Interviewer: The target is a DUF4267 domain-containing protein from Aspergillus subgenus Nidulantes: MSAFNPLPAYAFGAVLLGIGAHSFLRPTKEYERFGIPRHPSPLIYVKAIRESTYGLAAIALQYQGHDDALTTVVAVTSLAGLADGFLIRAHGGPLKSKAFGHWAFFVITAGWAWWRASFS

The starting design is a 70-residue minibinder: MSKKSELELVKTMLVENQVDYKTLMAIVSKAMGPGSLTFSIVKGAQAITKKILVAEIKKIEEELEEEEEQ

Modelled complex:
Amino acid sequence: MSAFNPLPAYAFGAVLLGIGAHSFLRPTKEYERFGIPRHPSPLIYVKAIRESTYGLAAIALQYQGHDDALTTVVAVTSLAGLADGFLIRAHGGPLKSKAFGHWAFFVITAGWAWWRASFS
Amino acid sequence: MSKKSELELVKTMLVENQVDYKTLMAIVSKAMGPGSLTFSIVKGAQAITKKILVAEIKKIEEELEEEEEQ
Repeated sequence: MSAFNPLPAYAFGAVLLGIGAHSFLRPTKEYERFGIPRHPSPLIYVKAIRESTYGLAAIALQYQGHDDALTTVVAVTSLAGLADGFLIRAHGGPLKSKAFGHWAFFVITAGWAWWRASFS
Repeated sequence: MSKKSELELVKTMLVENQVDYKTLMAIVSKAMGPGSLTFSIVKGAQAITKKILVAEIKKIEEELEEEEEQ
């Protein structure tokens, strides 16, 4: 199995777009999924736009075959997962155990980025 | 959650947001060029999200001032 198989790369972008869409369509449920206590505020749309933008950029980079650039995007995104886990632990209150989901995402994507970087 | 804690959270979100977008703009600019459609979308998203975060910070600061005046 190649480190640069396009299927996981497109899946990564699609997942980010899907989270972005979920944030726009169901903001209260997305707060709960993410791990911040429910609050009606425009902050969820900041997250929605950022996730959608990263997802779109990942898909575009993969489509044009920019393997090294996509590896960097995956690495950066993995660090966001790590940071978000700590944010959830600090501010998640009853939802702070959701931090483990973000840290699992970090481990998976950081490992994938490392694997890709090993062959670049 | 206190208003002061909420303000600190949103200020942290602003810093993280700008770092994330500057990083993505650099990656996309190098790979696809600053004239590409993808770069334009990323740049526009950075501007819109910054605006939202700054406005939210101002709103919370005004709410804190109102609380302290009572």

Where does it sit?

Designer: Its two helices lie across a largely nonpolar target surface, running from Leu43 and Val46 past Thr53 and Tyr54 to Leu61, with a charged Arg50 in the middle. All structures and outcomes here come from comparing computed models, and none is measured. Each trial modifies the incumbent, the best design so far.

Interviewer: What happens with T23E, L24H and A31V in the first helix, plus I48R in the second?

Designer: They are predicted to be severely damaging, leaving no reliable placement for the binder. Its Leu24 normally rests against the target's Thr53, Tyr54 and Ala57, and its Thr23 against Val76. Polar or charged replacements probably suit that surface poorly, though no single substitution can be blamed.

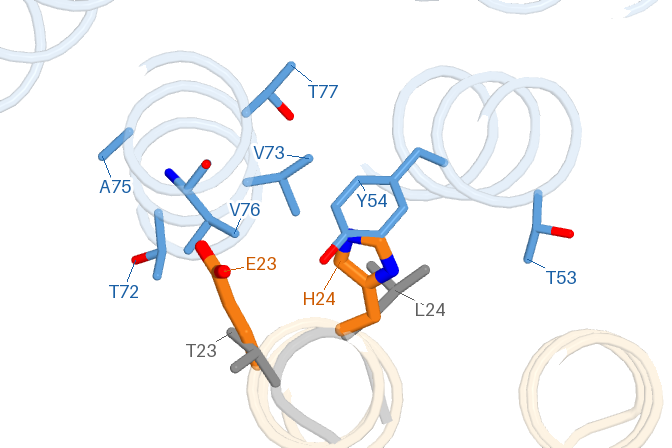
L24H and T23E overlaid on the earlier pose near the target's Thr53, Tyr54 and Val76, with old side chains gray, new ones orange and target residues blue. Throughout, dashed lines are the polar contacts of just the one model drawn; the description keeps to bonds found in a majority of the models.

Interviewer: And E56V alone, in the second helix?

Designer: It ranks far worse. The binder's Glu56 lies against the target's Leu43, and with valine the complex becomes uncertain. That contact alone doesn't explain so large an effect.

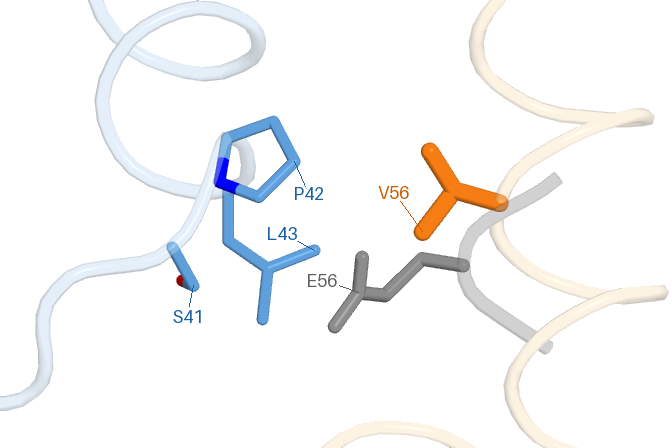
E56V overlaid on the earlier pose, beside the target's Ser41, Pro42 and Leu43.

Interviewer: What about Y21F, in the first helix?

Designer: It is predicted to be tolerated, and the incumbent stays. Removing the hydroxyl costs a hydrogen bond to the backbone of the target's Arg50, but the ring still meets Arg50 and Thr53 and adds Ile49. The ring seems to matter more than the hydroxyl.

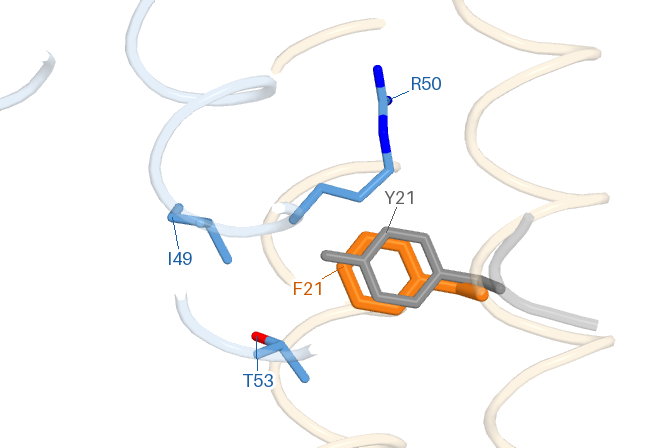
Y21F with the target's Ile49, Arg50 and Thr53.

Interviewer: How does E56D fare?

Designer: It is computed to be favorable and becomes the incumbent. The shorter side chain leaves the target's Leu43, settles against Pro42 and forms a salt bridge with Arg38. Elsewhere, the binder's Glu16 pairs with the target's Arg50, and its Leu9 reaches Leu43. Aspartate may place its charge better for this loop.

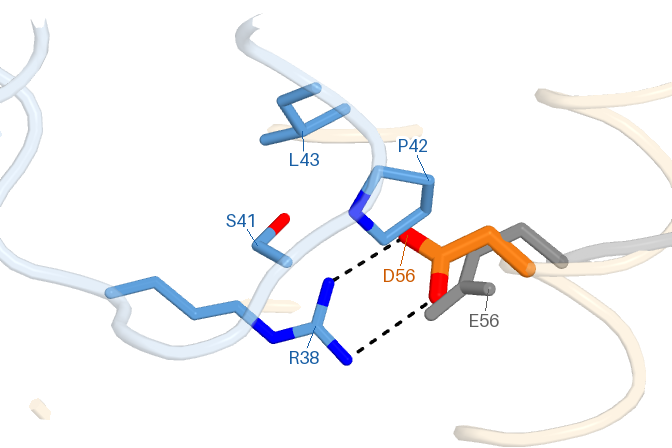
E56D with the target's Arg38, Ser41, Pro42 and Leu43.

Interviewer: Take E8L, L24R, A45K and T49A, spread over both helices.

Designer: That set ranks far worse, with no dependable pose. Long, charged side chains replace the binder's Leu24 and Ala45, both of which touch the target's Thr53, while shrinking its Thr49 trims a contact with Val46 and Ile49. Burying charge is a plausible cause, but the effects can't be separated.

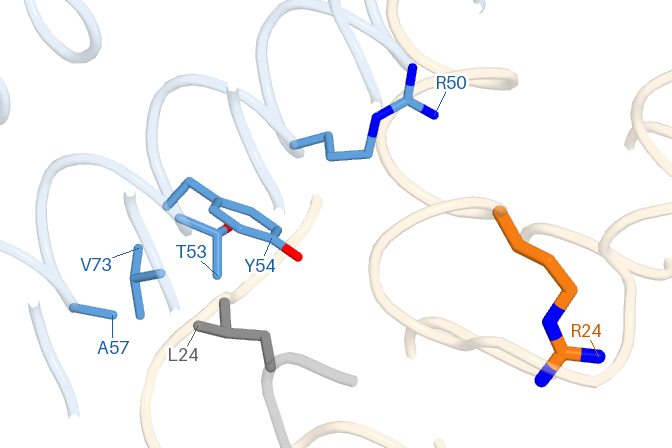
L24R overlaid on the earlier pose, among the target's Arg50, Thr53, Tyr54, Ala57 and Val73.

Interviewer: What does L53F do in the second helix?

Designer: The prediction is unfavorable. Phenylalanine keeps leucine's contact with the target's Val46 and adds Leu43. However, the binder's Leu9 loses Leu43, and its Asn17 loses a hydrogen bond to Arg50. The ring may be crowding the first helix.

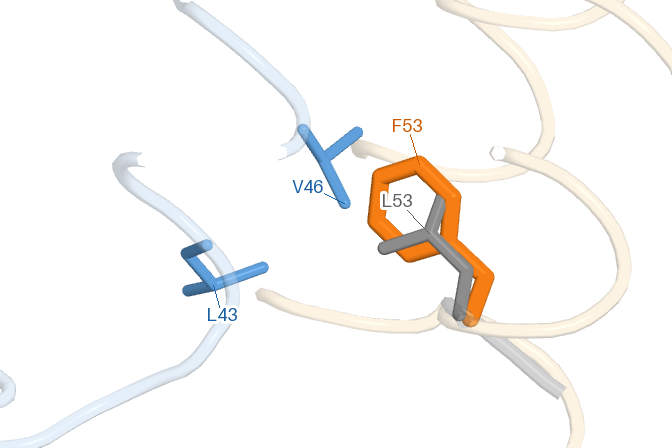
L53F with the target's Leu43 and Val46.

Interviewer: And T38V, in the same helix?

Designer: The ranking hardly moves, so it isn't kept. Threonine and valine are similar in shape, and both touch the target's Ala57, suggesting that the hydroxyl contributes little.

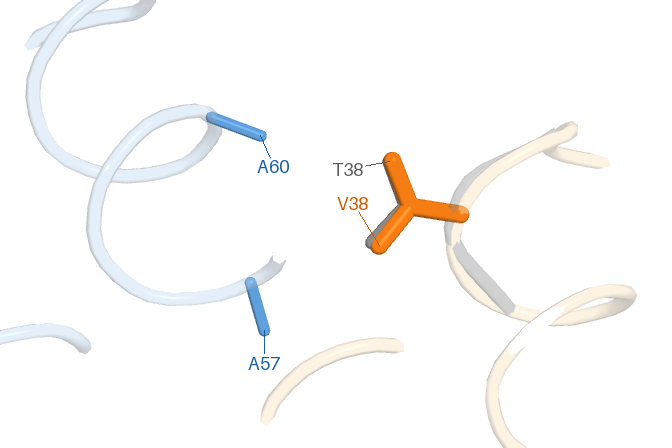
T38V with the target's Ala57 and Ala60.

Interviewer: What comes of D20G, in the first helix?

Designer: It is predicted to be tolerated, without replacing the incumbent. The binder loses a salt bridge with the target's Arg50 and side-chain packing on Arg50 and Tyr54, but the backbone hydrogen bond to Tyr54 survives. The binder's Tyr21 now meets Tyr54, perhaps compensating. The salt bridge appears dispensable.

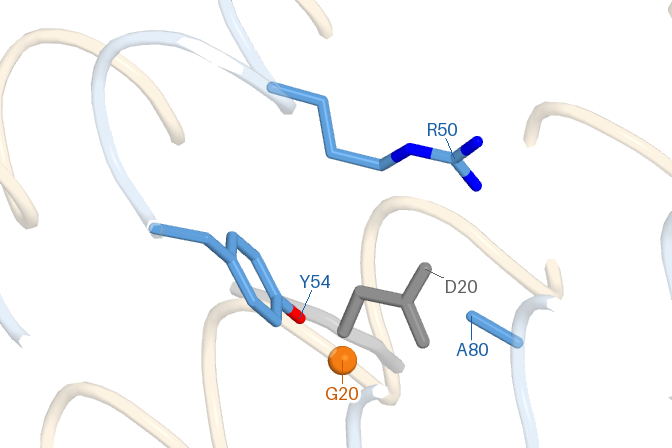
D20G with the target's Arg50, Tyr54 and Ala80.

Interviewer: How about S5F, L9Y and A31S in the first helix, with I48F in the second?

Designer: Together they rank worse. The binder's Phe5 trades serine's hydrogen bond to the target's His91 for packing, and its Met1 loses His91. Tyr9 and Ser31 keep their predecessors' partners, while Phe48 leans more firmly on the target's Ile49. Two new rings near His91 could be too bulky, but the cause isn't isolated.

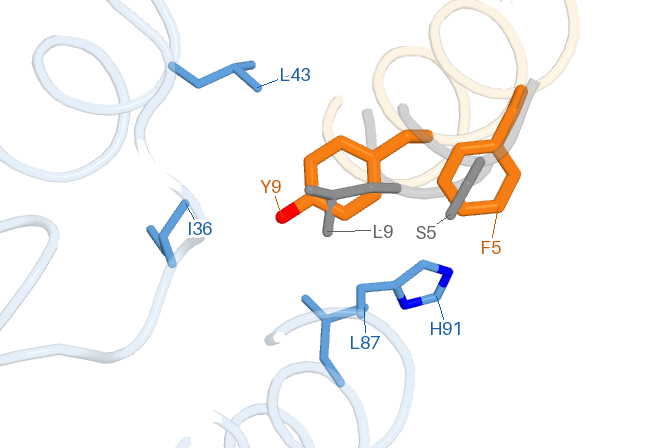
L9Y and S5F with the target's Ile36, Leu43, Leu87 and His91.

Interviewer: The binder's Glu16 sits near the target's Asp84. What does E16L do?

Designer: It is computed to be unfavorable. Leucine removes the like-charge pairing, but also the salt bridge with the target's Arg50, and only grazes Ala83. A nonpolar side chain probably has little to gain between these charges.

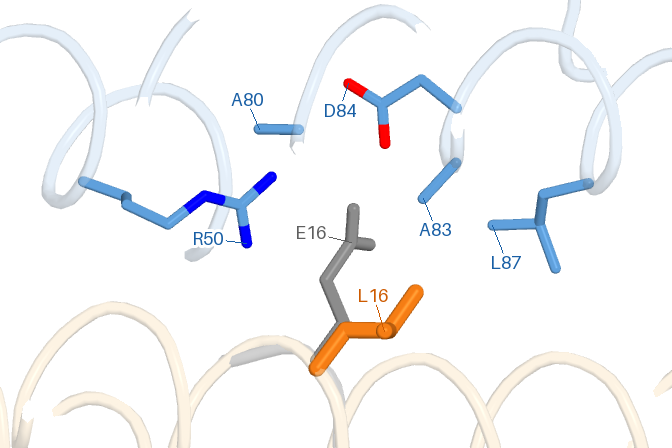
E16L with the target's Arg50, Ala83 and Asp84.

Interviewer: Consider M13F, T23M and M32L in the first helix, with K59R in the second.

Designer: This combination is predicted to be advantageous, and all four carry forward in the new incumbent. The binder's Phe13 retains the target's Leu43 and Leu87 and adds Val46 and Lys47. Its Met23 stays on Val76, and its Leu32 exchanges Ala60 for His66 while keeping Leu61 and Gln64. Arg59 forms a hydrogen bond to the target's Ser41, where lysine had no lasting partner, and the binder's Glu6 also engages Ser41 and His39. Fuller packing and loop bonding may both help, but no substitution earns individual credit.

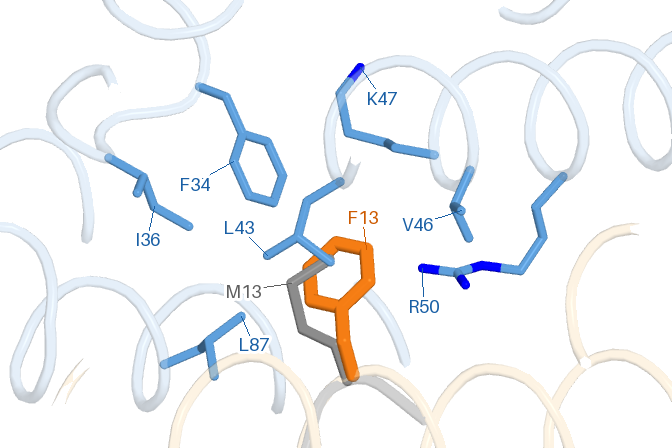
M13F with the target's Leu43, Val46, Lys47 and Leu87.

Interviewer: What follows from E6Q, E16Q and D20G in the first helix, plus R59K in the second?

Designer: They rank about level, so the incumbent holds. The binder's Gln6 and Lys59 give up bonds to the target's Ser41, though Gln6 finds the backbone of Pro40. Gly20 again drops the Arg50 salt bridge. The binder's Glu16 has no Arg50 bridge in this incumbent, and glutamine turns its repulsion with Asp84 into a hydrogen bond. Gains and losses may cancel.

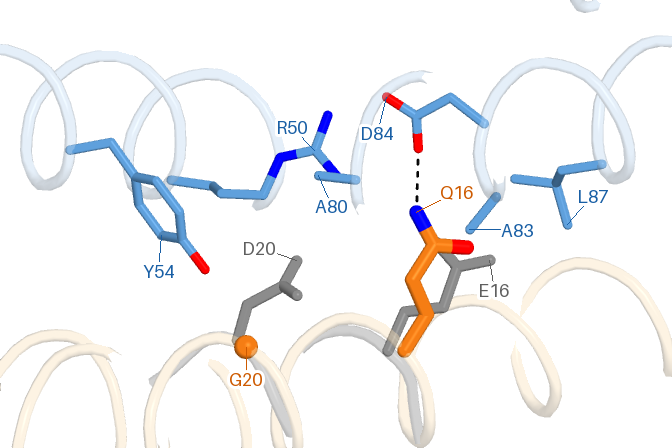
E16Q and D20G with the target's Arg50, Tyr54, Ala83 and Asp84.

Interviewer: And E6K, E16S and V28T in the first helix, with A45Y in the second?

Designer: The computed result is strongly unfavorable. The binder's Lys6 swaps the target's Ser41 for the Pro40 backbone, its Ser16 just brushes Arg50, and its Thr28, like valine, scarcely reaches Ala57. Tyr45 touches the target's Ile49, whereas alanine sat on Thr53. Gln6 makes a similar swap in a tolerated set, so bulk at position 45 or the charge reversal at 6 is a likelier suspect, though neither is isolated.

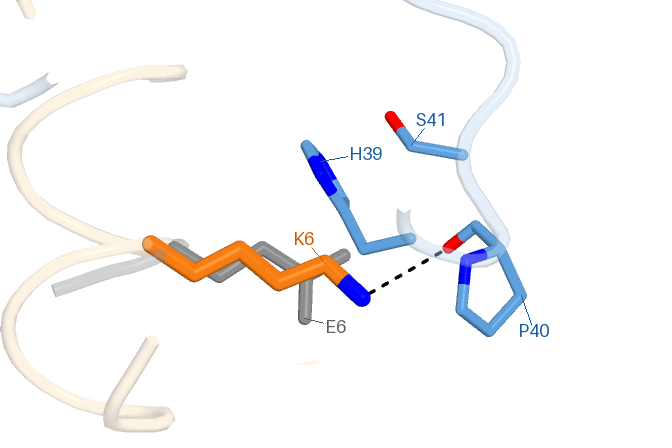
E6K with the target's His39, Pro40 and Ser41.

Interviewer: Back in the second helix, what about D56W?

Designer: It ranks worse. In this incumbent, Asp56 forms a hydrogen bond to the target's Ser41. Tryptophan spreads over Pro40, Ser41 and Pro42 but loses that bond, and the binder's Glu6 loses its Ser41 bonds too. Considering valine and glutamate as well, a short polar side chain seems to fit best.

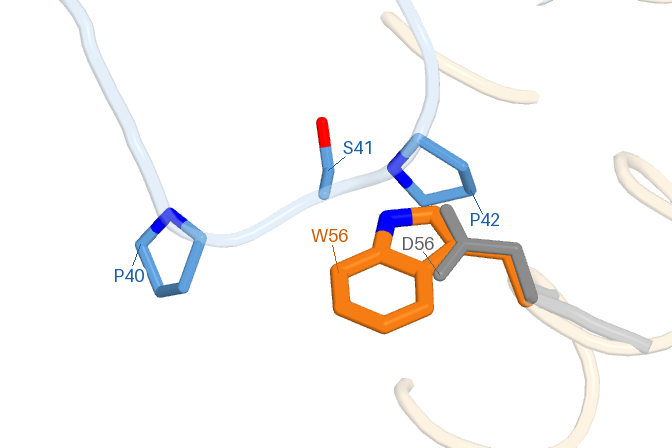
D56W with the target's Pro40, Ser41 and Pro42.

Interviewer: What do E6A, E8D, L9A and E16D do to the first helix?

Designer: They are predicted to be highly damaging. None of the four shorter side chains holds a stable contact. The binder's Leu9 no longer fills the space by the target's Ile36, Leu43, Leu87 and His91, and Glu6's loop bonds disappear. Its Thr12 and Phe13 also lose Leu87, suggesting that this end of the helix loosens as a whole.

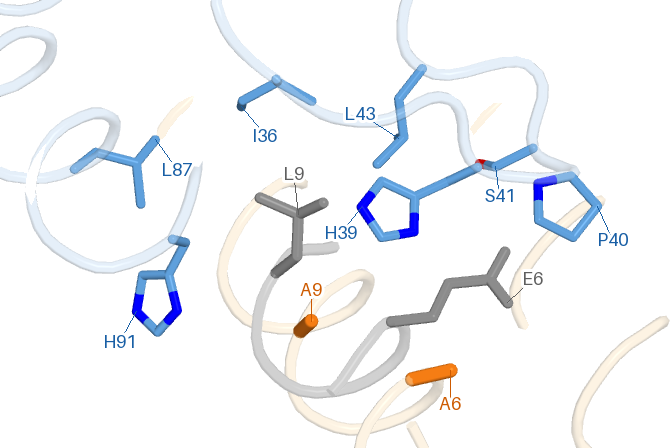
L9A and E6A with the target's Ile36, His39, Ser41, Leu43, Leu87 and His91.

Interviewer: And S5T, near the start of that helix?

Designer: The predicted effect is neutral, and it isn't adopted. In this incumbent, either side chain only skims the target's His91, so the extra methyl has little to act on.

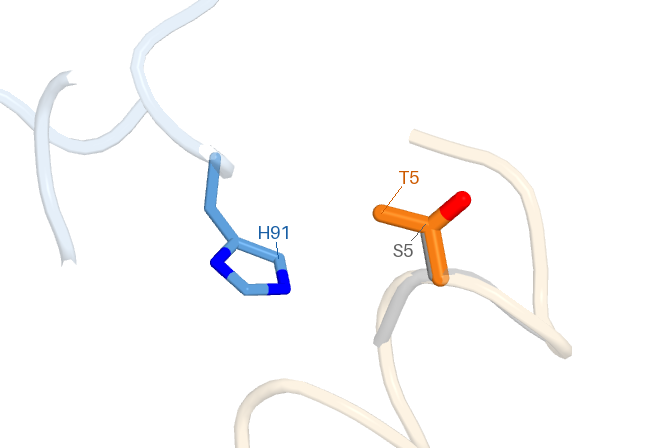
S5T with the target's His91.

Interviewer: What about A31Y, at that helix's other end?

Designer: It is predicted to be tolerated, leaving the incumbent in place. Tyrosine keeps the packing and backbone hydrogen bond with the target's His66 and adds Ala69. This edge apparently has room for a ring without rewarding it.

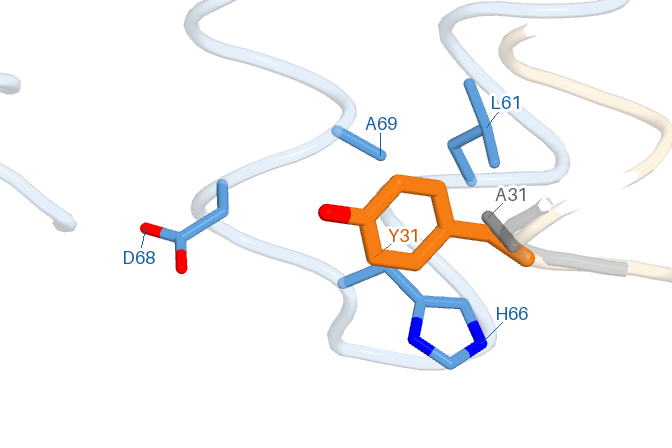
A31Y with the target's Leu61, His66, Asp68 and Ala69.

Interviewer: How do E6Q, N17F and D20N in the first helix fare with I41A in the second?

Designer: They rank about the same and aren't retained. The binder's Phe17 trades a hydrogen bond to the target's Arg50 for packing on Leu43, Val46, Lys47 and Arg50, while its Asn20 replaces the salt bridge with a hydrogen bond. Its Gln6 loses the target's Ser41, and its Ala41 loses Leu56. The added packing may offset those losses.

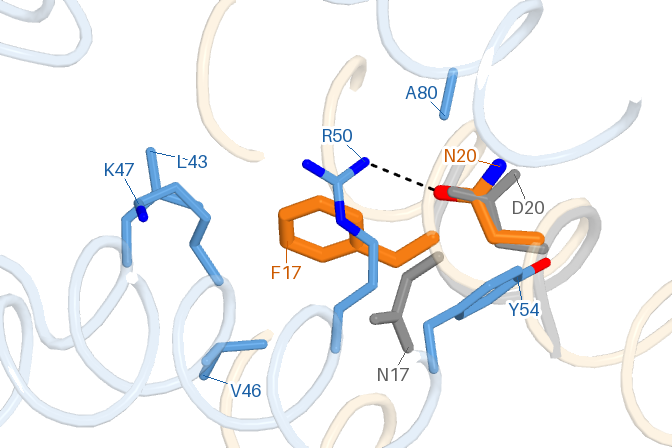
D20N and N17F with the target's Leu43, Val46, Lys47, Arg50 and Tyr54.

Interviewer: Which design comes out best overall?

Designer: The one carrying E56D, M13F, T23M, M32L and K59R. It ranks better than the start and has a confidently predicted interface, though real binding is unknown.

Its sequence is: MSKKSELELVKTFLVENQVDYKMLMAIVSKALGPGSLTFSIVKGAQAITKKILVADIKRIEEELEEEEEQ

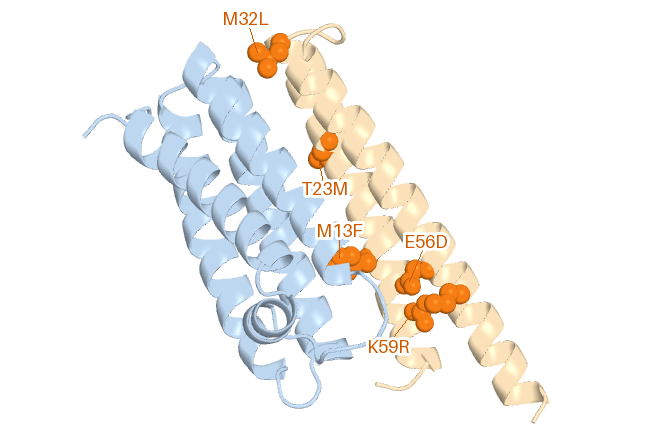
The final complex, with the target pale blue, the binder pale orange and side chains that differ from the start as orange spheres.

Interviewer: So what does this target want from a binder?

Designer: The predictions favor a continuous, mostly nonpolar face. The binder's Leu9 and Phe13 cover the target's Leu43 and Leu87, a ring at position 21 lies on Arg50 and Thr53, and Met23, Leu24, Ile27 and Leu32 cover the patch from Tyr54 to Val76. On the second helix, they favor leucine over phenylalanine at 53 and a short aspartate at 56, beside the target's Ser41 loop. Binder position 16 appears to suit a long polar side chain, while 20, 31 and 38 allow some variation.

The predictions disfavor valine or tryptophan at binder position 56 and leucine at 16. Less certainly, since the evidence comes from combined substitutions, they argue against polar or charged residues at 24, large ones at 45, and shortening positions 6 and 9 together.